Nanobody design against an AbrB/MazE/SpoVT family protein

The target was an AbrB/MazE/SpoVT family DNA-binding domain-containing protein from the TACK group, or possibly one domain of it.

Target sequence: MREIPVRKVEKTIRIPKDINEKIKALGLKKEIKYMRKELIDCPLYKREVSPIYCLVCPYFLRRIKGVIHCKYDG

Starting nanobody, numbered sequentially along the chain: QVQLVESGGGLVQAGDSLRLACAASGITDSIDTMGWFRQAPGKEREYIARIYTGNGRTYYADSVKGRYTISRDNAKNTAYLQMNSLKPEDTANYYCAAVVIDEDDSNLDIEYYWGQGTQVTVSS

This is the structural model for those sequences.
Amino acid sequence: MREIPVRKVEKTIRIPKDINEKIKALGLKKEIKYMRKELIDCPLYKREVSPIYCLVCPYFLRRIKGVIHCKYDG
Amino acid sequence: QVQLVESGGGLVQAGDSLRLACAASGITDSIDTMGWFRQAPGKEREYIARIYTGNGRTYYADSVKGRYTISRDNAKNTAYLQMNSLKPEDTANYYCAAVVIDEDDSNLDIEYYWGQGTQVTVSS
Repeated sequence: MREIPVRKVEKTIRIPKDINEKIKALGLKKEIKYMRKELIDCPLYKREVSPIYCLVCPYFLRRIKGVIHCKYDG
Repeated sequence: QVQLVESGGGLVQAGDSLRLACAASGITDSIDTMGWFRQAPGKEREYIARIYTGNGRTYYADSVKGRYTISRDNAKNTAYLQMNSLKPEDTANYYCAAVVIDEDDSNLDIEYYWGQGTQVTVSS
């Protein structure tokens, strides 16, 4: 299990259309309100992404005190 | 801690219906939503349905909308997934999830609890 700190940023982070459509269909608007200006170093994508990706990610376990716990092992 | 046990999977024919159940135990009064994911062979796990425990609102992925219905029995802390008009492409391992959300002025904590999965196989 990896512990991935969430970083606050000044700019709103763009979310790909396919992820955004899943968020809308599943009614996750409350959760993303807090994540629109945040980034994580994602071990799966090997780059900075929004933690919104984690809400529909199969490797997501929890977000506790600004830290994402992720099951990705690669 | 929350523990989840799925049941109701099996082998059915295309066009059949099947009802899955997910019984929650442990510290269940903190659960904000219950929901279902599925994972077909060689594919990523897909979030397909969720229900809010407080107000009973339901949400569905487009892939199952109109065919699947999620519901909840508050007295039993159990969520159900009614699956109608099943197709071979619905073949998957179905996982129940419970989500605990704790929100304050400066923080949002989210925890997912997962069941072990129940297999649904739909033959043509």

All structures and binding outcomes here were predicted by computer rather than measured.

1. The starting nanobody served as the template for p.Leu108Arg. In CDR3, Leu108 lay against target Glu31, Tyr34 and Met35, and its backbone hydrogen-bonded to target Arg63. The replacement was predicted to be neutral and was not kept. The binder shifted, Arg108 retained only the Tyr34 contact, and binder Ile101 left Glu31. These losses did not explain the unchanged ranking.

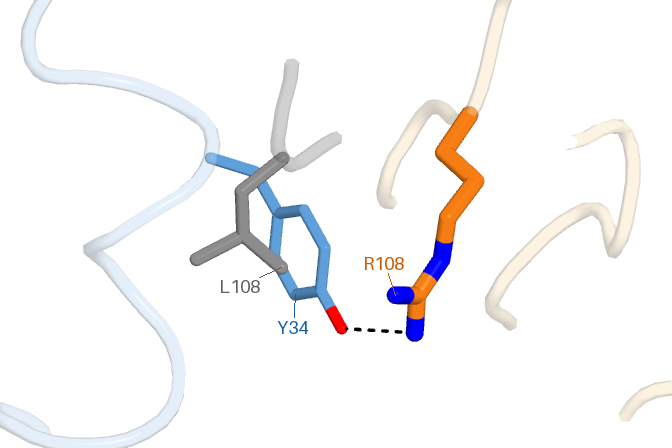
Close-up of p.Leu108Arg near target Tyr34, with the old binder laid onto the new pose, the old side chain gray, the new one orange and target residues blue. Dashes in these pictures mark polar contacts in a single prediction; the text follows the consensus of the predictions, so the two can differ.

2. The replacement p.Tyr59Asn altered a CDR2 residue that only grazed target Ala25. Predicted binding was essentially unchanged, and the template stood. Asn59 grazed the same alanine, suggesting that the aromatic ring had contributed little. Elsewhere, binder Asp32 approached the like-charged target Glu31, and binder Tyr112 lost its backbone hydrogen bond with target Leu61.

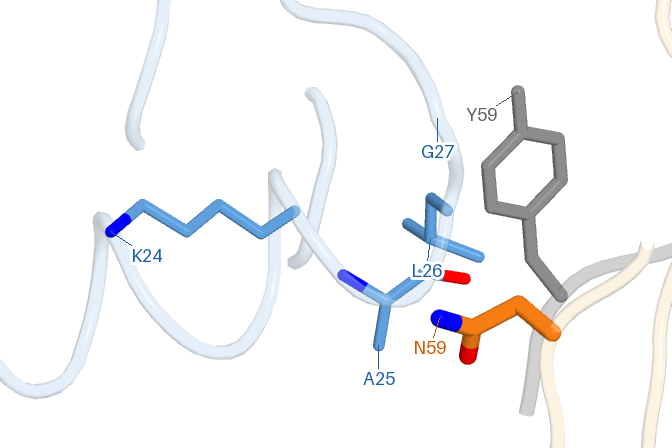
Close-up of p.Tyr59Asn with target Lys24, Ala25, Leu26 and Gly27.

3. Next came p.Ile110Leu in CDR3, where isoleucine contacted target Glu31 and Phe60 and formed a backbone-to-backbone hydrogen bond with target Arg63. The variant ranked level with the template and was set aside. Leucine kept Phe60 and the backbone bond but lost Glu31. Binder Arg45 reached target Pro58, while binder Tyr112 lost its bond to the backbone of target Leu55. A similarly sized hydrophobic residue apparently served equally well.

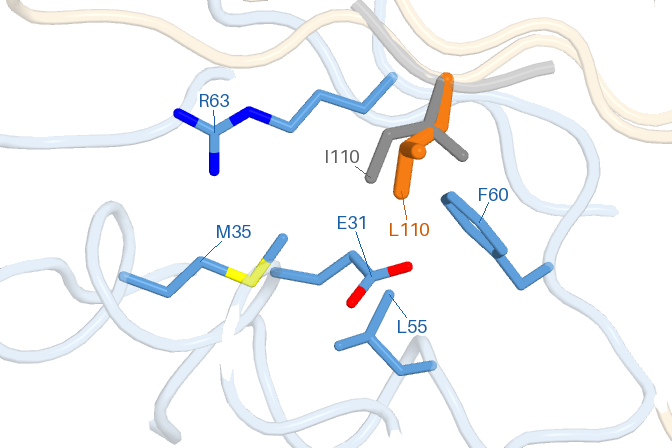
Close-up of p.Ile110Leu with target Glu31, Met35, Leu55, Phe60 and Arg63.

4. With p.Ile110Pro, the isoleucine that touched target Glu31, Phe60 and Arg63 gave way to proline. This was predicted to weaken binding and was discarded. No reliable binding arrangement emerged. Proline lacks an amide hydrogen and restricts the backbone, so it probably disrupted the pairing with Arg63.

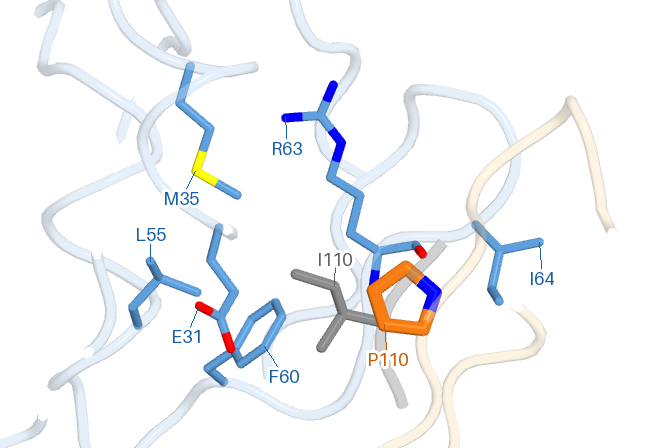
Close-up of p.Ile110Pro, laid onto the template's pose, with target Glu31, Leu55, Phe60 and Arg63.

5. The neighboring CDR3 residue, Glu111, rested against target Arg62 and formed a salt bridge with it. The replacement p.Glu111Leu was expected neither to help nor to hurt, and was not adopted. Leucine contacted target Ile64 instead, while binder Leu108 gained packing against target Arg63 and lost it against target Glu31. Either the salt bridge mattered little or the new hydrophobic contact compensated.

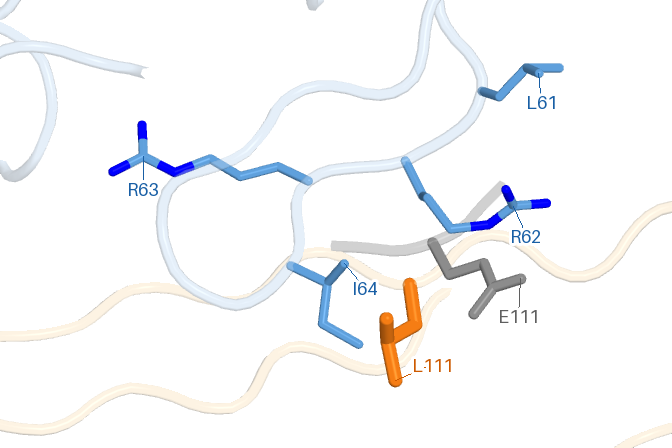
Close-up of p.Glu111Leu with target Leu61, Arg62, Arg63 and Ile64.

6. In p.Ile110Asp, aspartate took the place of the side chain lying against target Glu31 and Phe60. The variant ranked lower and was dropped, and its position on the target was uncertain. A short, charged side chain was probably ill suited to a largely hydrophobic site beside an acidic residue.

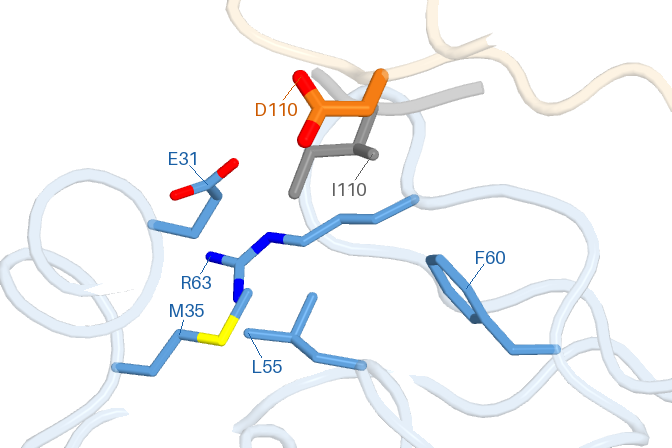
Close-up of p.Ile110Asp, laid onto the template's pose, with target Glu31, Met35, Leu55 and Phe60.

7. The glutamate paired with target Arg62 was changed again in p.Glu111Pro. The prediction was deleterious, so the template remained. No dependable complex was obtained. Since leucine had been tolerated, losing the salt bridge was an unlikely explanation by itself. More plausibly, proline distorted the stretch in which binder Ile110 and Tyr112 paired with a target strand.

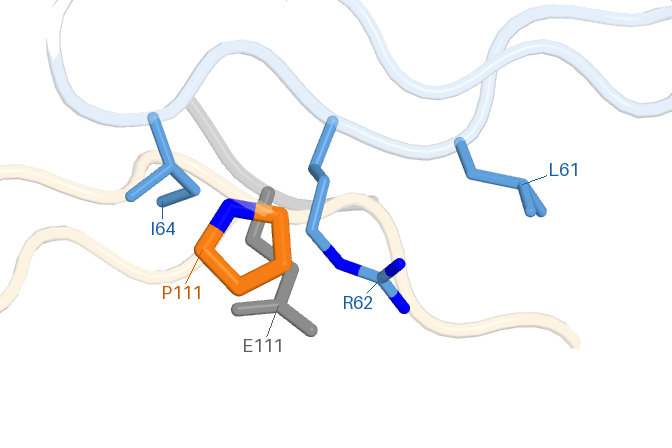
Close-up of p.Glu111Pro, laid onto the template's pose, with target Leu61, Arg62 and Ile64.

8. The CDR3 replacement p.Asn107Ser shortened a residue that brushed target Lys65 and Gly66. It was predicted to be neutral and was not retained. Serine made similarly faint contact with target Tyr34 and Lys65, as might be expected at the margin of an interface.

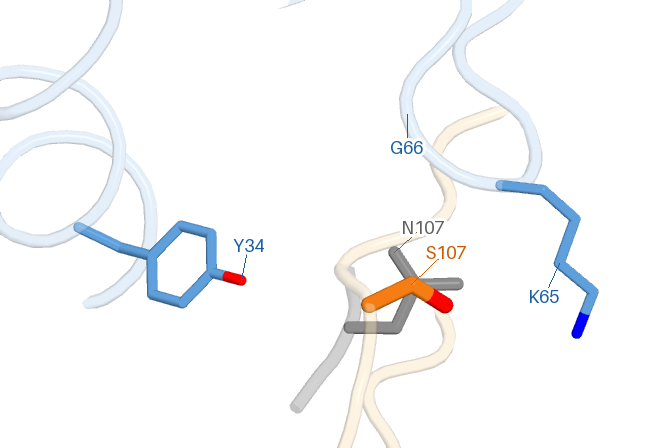
Close-up of p.Asn107Ser with target Tyr34, Lys65 and Gly66.

9. In CDR2, p.Arg50Leu removed an arginine that lay against target Leu26 and hydrogen-bonded to its backbone. The ranking hardly moved, and the template kept its arginine. Leucine preserved the packing without the hydrogen bond, suggesting that nonpolar contact sufficed in this design.

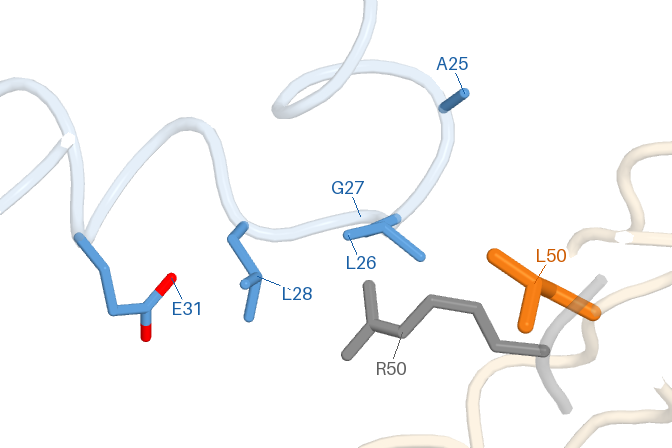
Close-up of p.Arg50Leu with target Ala25, Leu26, Gly27 and Leu28.

10. Before p.Asp109Val, this CDR3 aspartate contacted target Ile64 and hydrogen-bonded to the backbone of target Lys65. The variant was predicted to bind more weakly and was rejected. It could not be placed on the target with confidence. Valine has no side-chain hydrogen-bond acceptor, so it may have removed an anchor for the loop.

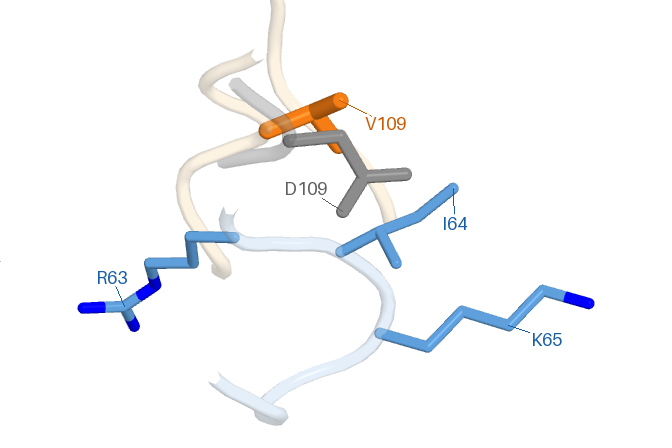
Close-up of p.Asp109Val with target Arg63, Ile64 and Lys65.

11. The replacement p.Glu103Arg reversed the charge of a CDR3 residue that packed against and hydrogen-bonded to target Tyr34. It was predicted to strengthen binding, and the variant became the template. Arg103 formed a salt bridge with target Glu31, although binder Arg50 lost its bond to the backbone of target Leu26. Supplying an opposite charge near Glu31 probably accounted for the gain.

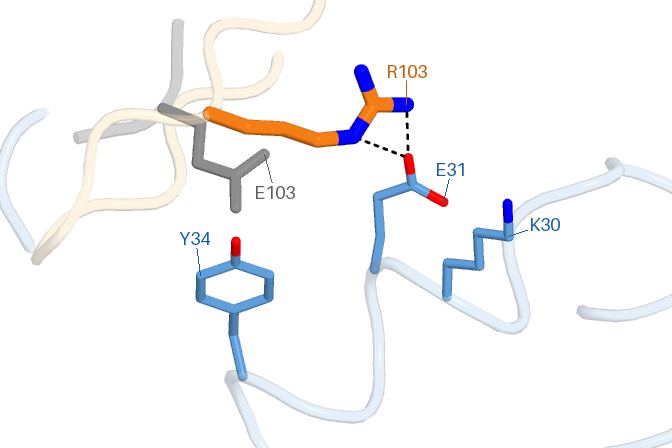
Close-up of p.Glu103Arg with target Lys30, Glu31 and Tyr34.

12. In CDR1, p.Thr33His enlarged a residue that had no consistent contact with the target. The variant ranked higher and became the template, now carrying His33 and Arg103. Histidine hydrogen-bonded to the backbone of target Leu26. Binder Arg50 also gained a bond to the backbone of target Lys24 and contact with target Gly27, and Arg103 settled against target Tyr34. The longer side chain seemed to bridge a gap that threonine could not.

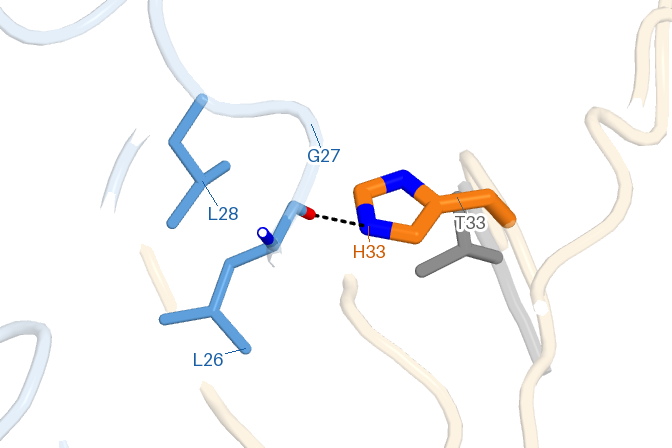
Close-up of p.Thr33His with target Leu26, Gly27 and Leu28.

13. The replacement p.Arg103Glu restored the original residue where arginine had paired with target Glu31 and leaned on target Tyr34. This variant was predicted to bind far more weakly, and Arg103 stayed. Glutamate regained its hydrogen bond to Tyr34, but the binder shifted. Its His33 and Arg50 lost their bonds to the target backbone, and its Tyr47 left target Ala25. Like charges also met, with binder Asp32 near target Glu31 and binder Arg45 near target Lys71. The salt bridge therefore appeared to support the orientation on which His33 depended.

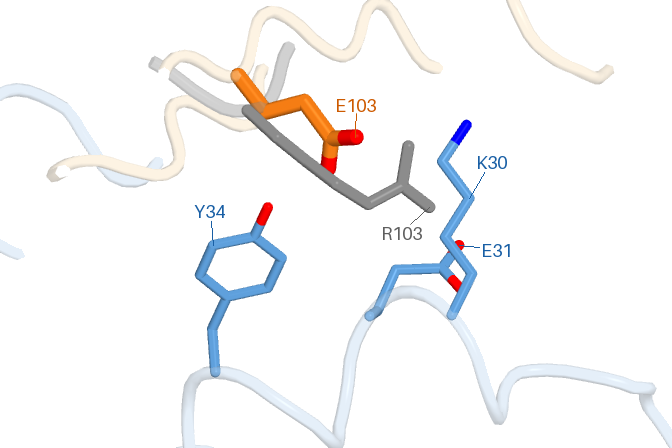
Close-up of p.Arg103Glu with target Lys30, Glu31 and Tyr34.

14. This step repeated p.Ile110Leu on the current template, where isoleucine contacted target Glu31 and Leu55 and paired with the backbone of target Arg63. The replacement was again predicted to be neutral and was not kept. Leucine preserved those interactions and added target Leu28 and Phe60, while binder Tyr112 packed against Leu55. However, binder Arg103 approached the like-charged target Lys30, and binder Arg50 lost its bond to target Lys24. Gains and losses may have cancelled.

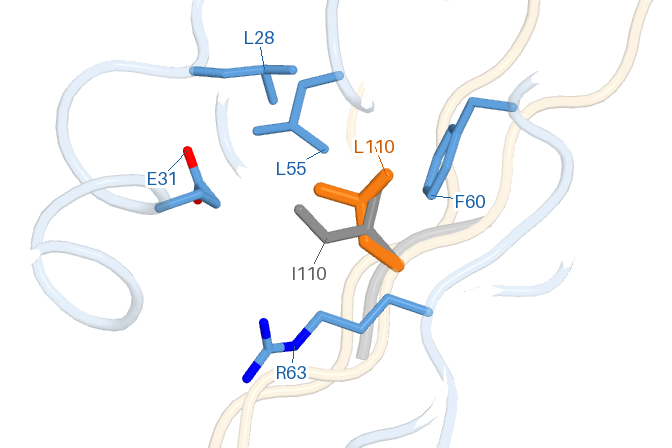
Close-up of p.Ile110Leu with target Leu28, Glu31, Leu55, Phe60 and Arg63.

15. In CDR2, p.Tyr52Arg exchanged a tyrosine that hydrogen-bonded to the backbone of target Gly27. The replacement was predicted to be beneficial and joined the template. Arginine bonded to the same glycine, while binder Tyr112 lost contact with target Leu28. The contacts offered no clear explanation, although a flexible, positively charged donor might suit the backbone carbonyls at the end of a helix.

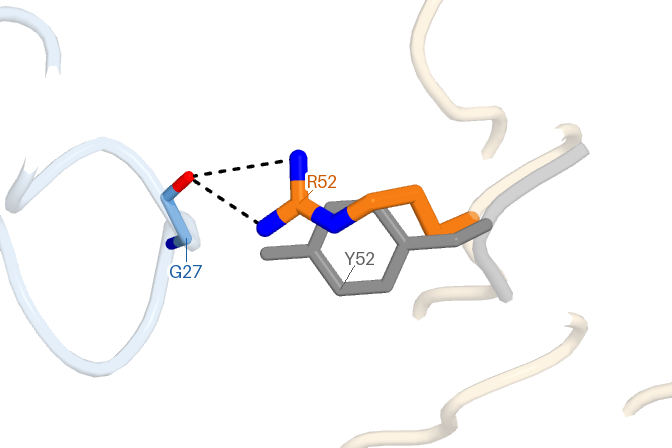
Close-up of p.Tyr52Arg with target Gly27.

16. The CDR3 replacement p.Asp105Ser changed a residue that only skimmed target Tyr34. It was expected to hurt binding, and the template was retained. Serine made no lasting target contact. Binder Ile101 reached target Leu28, and binder Asn107 and Leu108 gained hydrogen bonds to target Arg63 and Tyr34, respectively. However, binder His33 lost its bond to target Leu26, and binder Arg50 lost target Lys24 and Gly27. Asp105 may have acted indirectly by shaping CDR3.

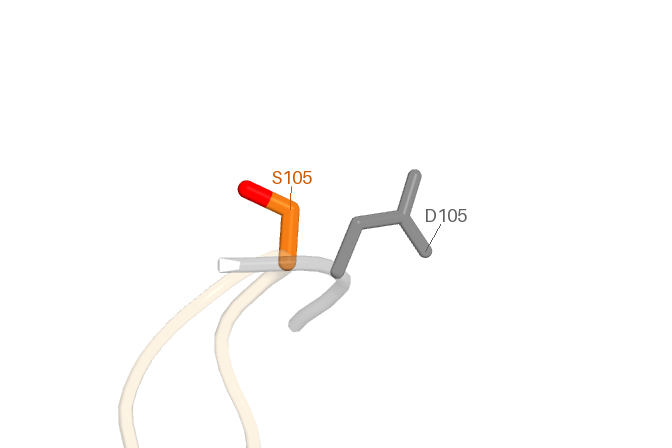
Close-up of p.Asp105Ser, with no target residue near enough to be drawn.

The best design was the template from step 15, p.Thr33His+p.Tyr52Arg+p.Glu103Arg. It ranked far higher than the starting nanobody, and its interface was predicted with confidence.

Final sequence: QVQLVESGGGLVQAGDSLRLACAASGITDSIDHMGWFRQAPGKEREYIARIRTGNGRTYYADSVKGRYTISRDNAKNTAYLQMNSLKPEDTANYYCAAVVIDRDDSNLDIEYYWGQGTQVTVSS

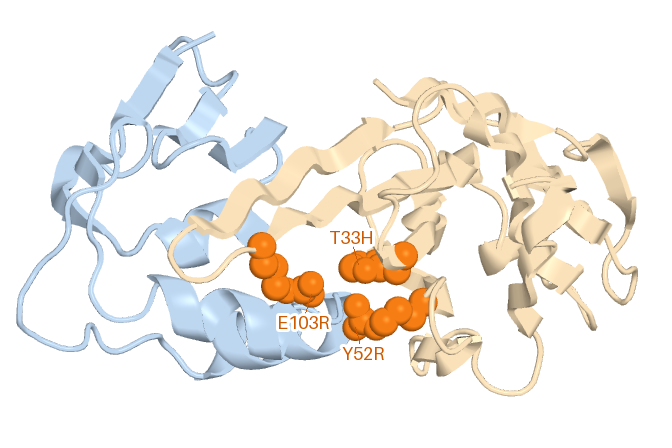
The whole final complex, with the target pale blue, the binder pale orange and side chains differing from the start as orange spheres.

Overall, the predictions favored a binder that held the target at both the Leu61 to Lys65 stretch and the Lys24 to Tyr34 region. Along the first, binder positions 108 to 112 supplied backbone hydrogen bonds. Position 110 accepted isoleucine or leucine, position 109 preferred aspartate to valine, and Tyr112, which was never varied, lay against target Phe60. In the second region, the predictions favored arginine at binder position 103, opposite target Glu31, with His33 and Arg52 bonding to the backbone of target Leu26 and Gly27. Binder positions 50, 59, 107, 108 and 111 tolerated some change, at least in the starting design. The choices to avoid were proline at 110 or 111, an acidic residue at 103 or 110, valine at 109 and serine in place of Asp105.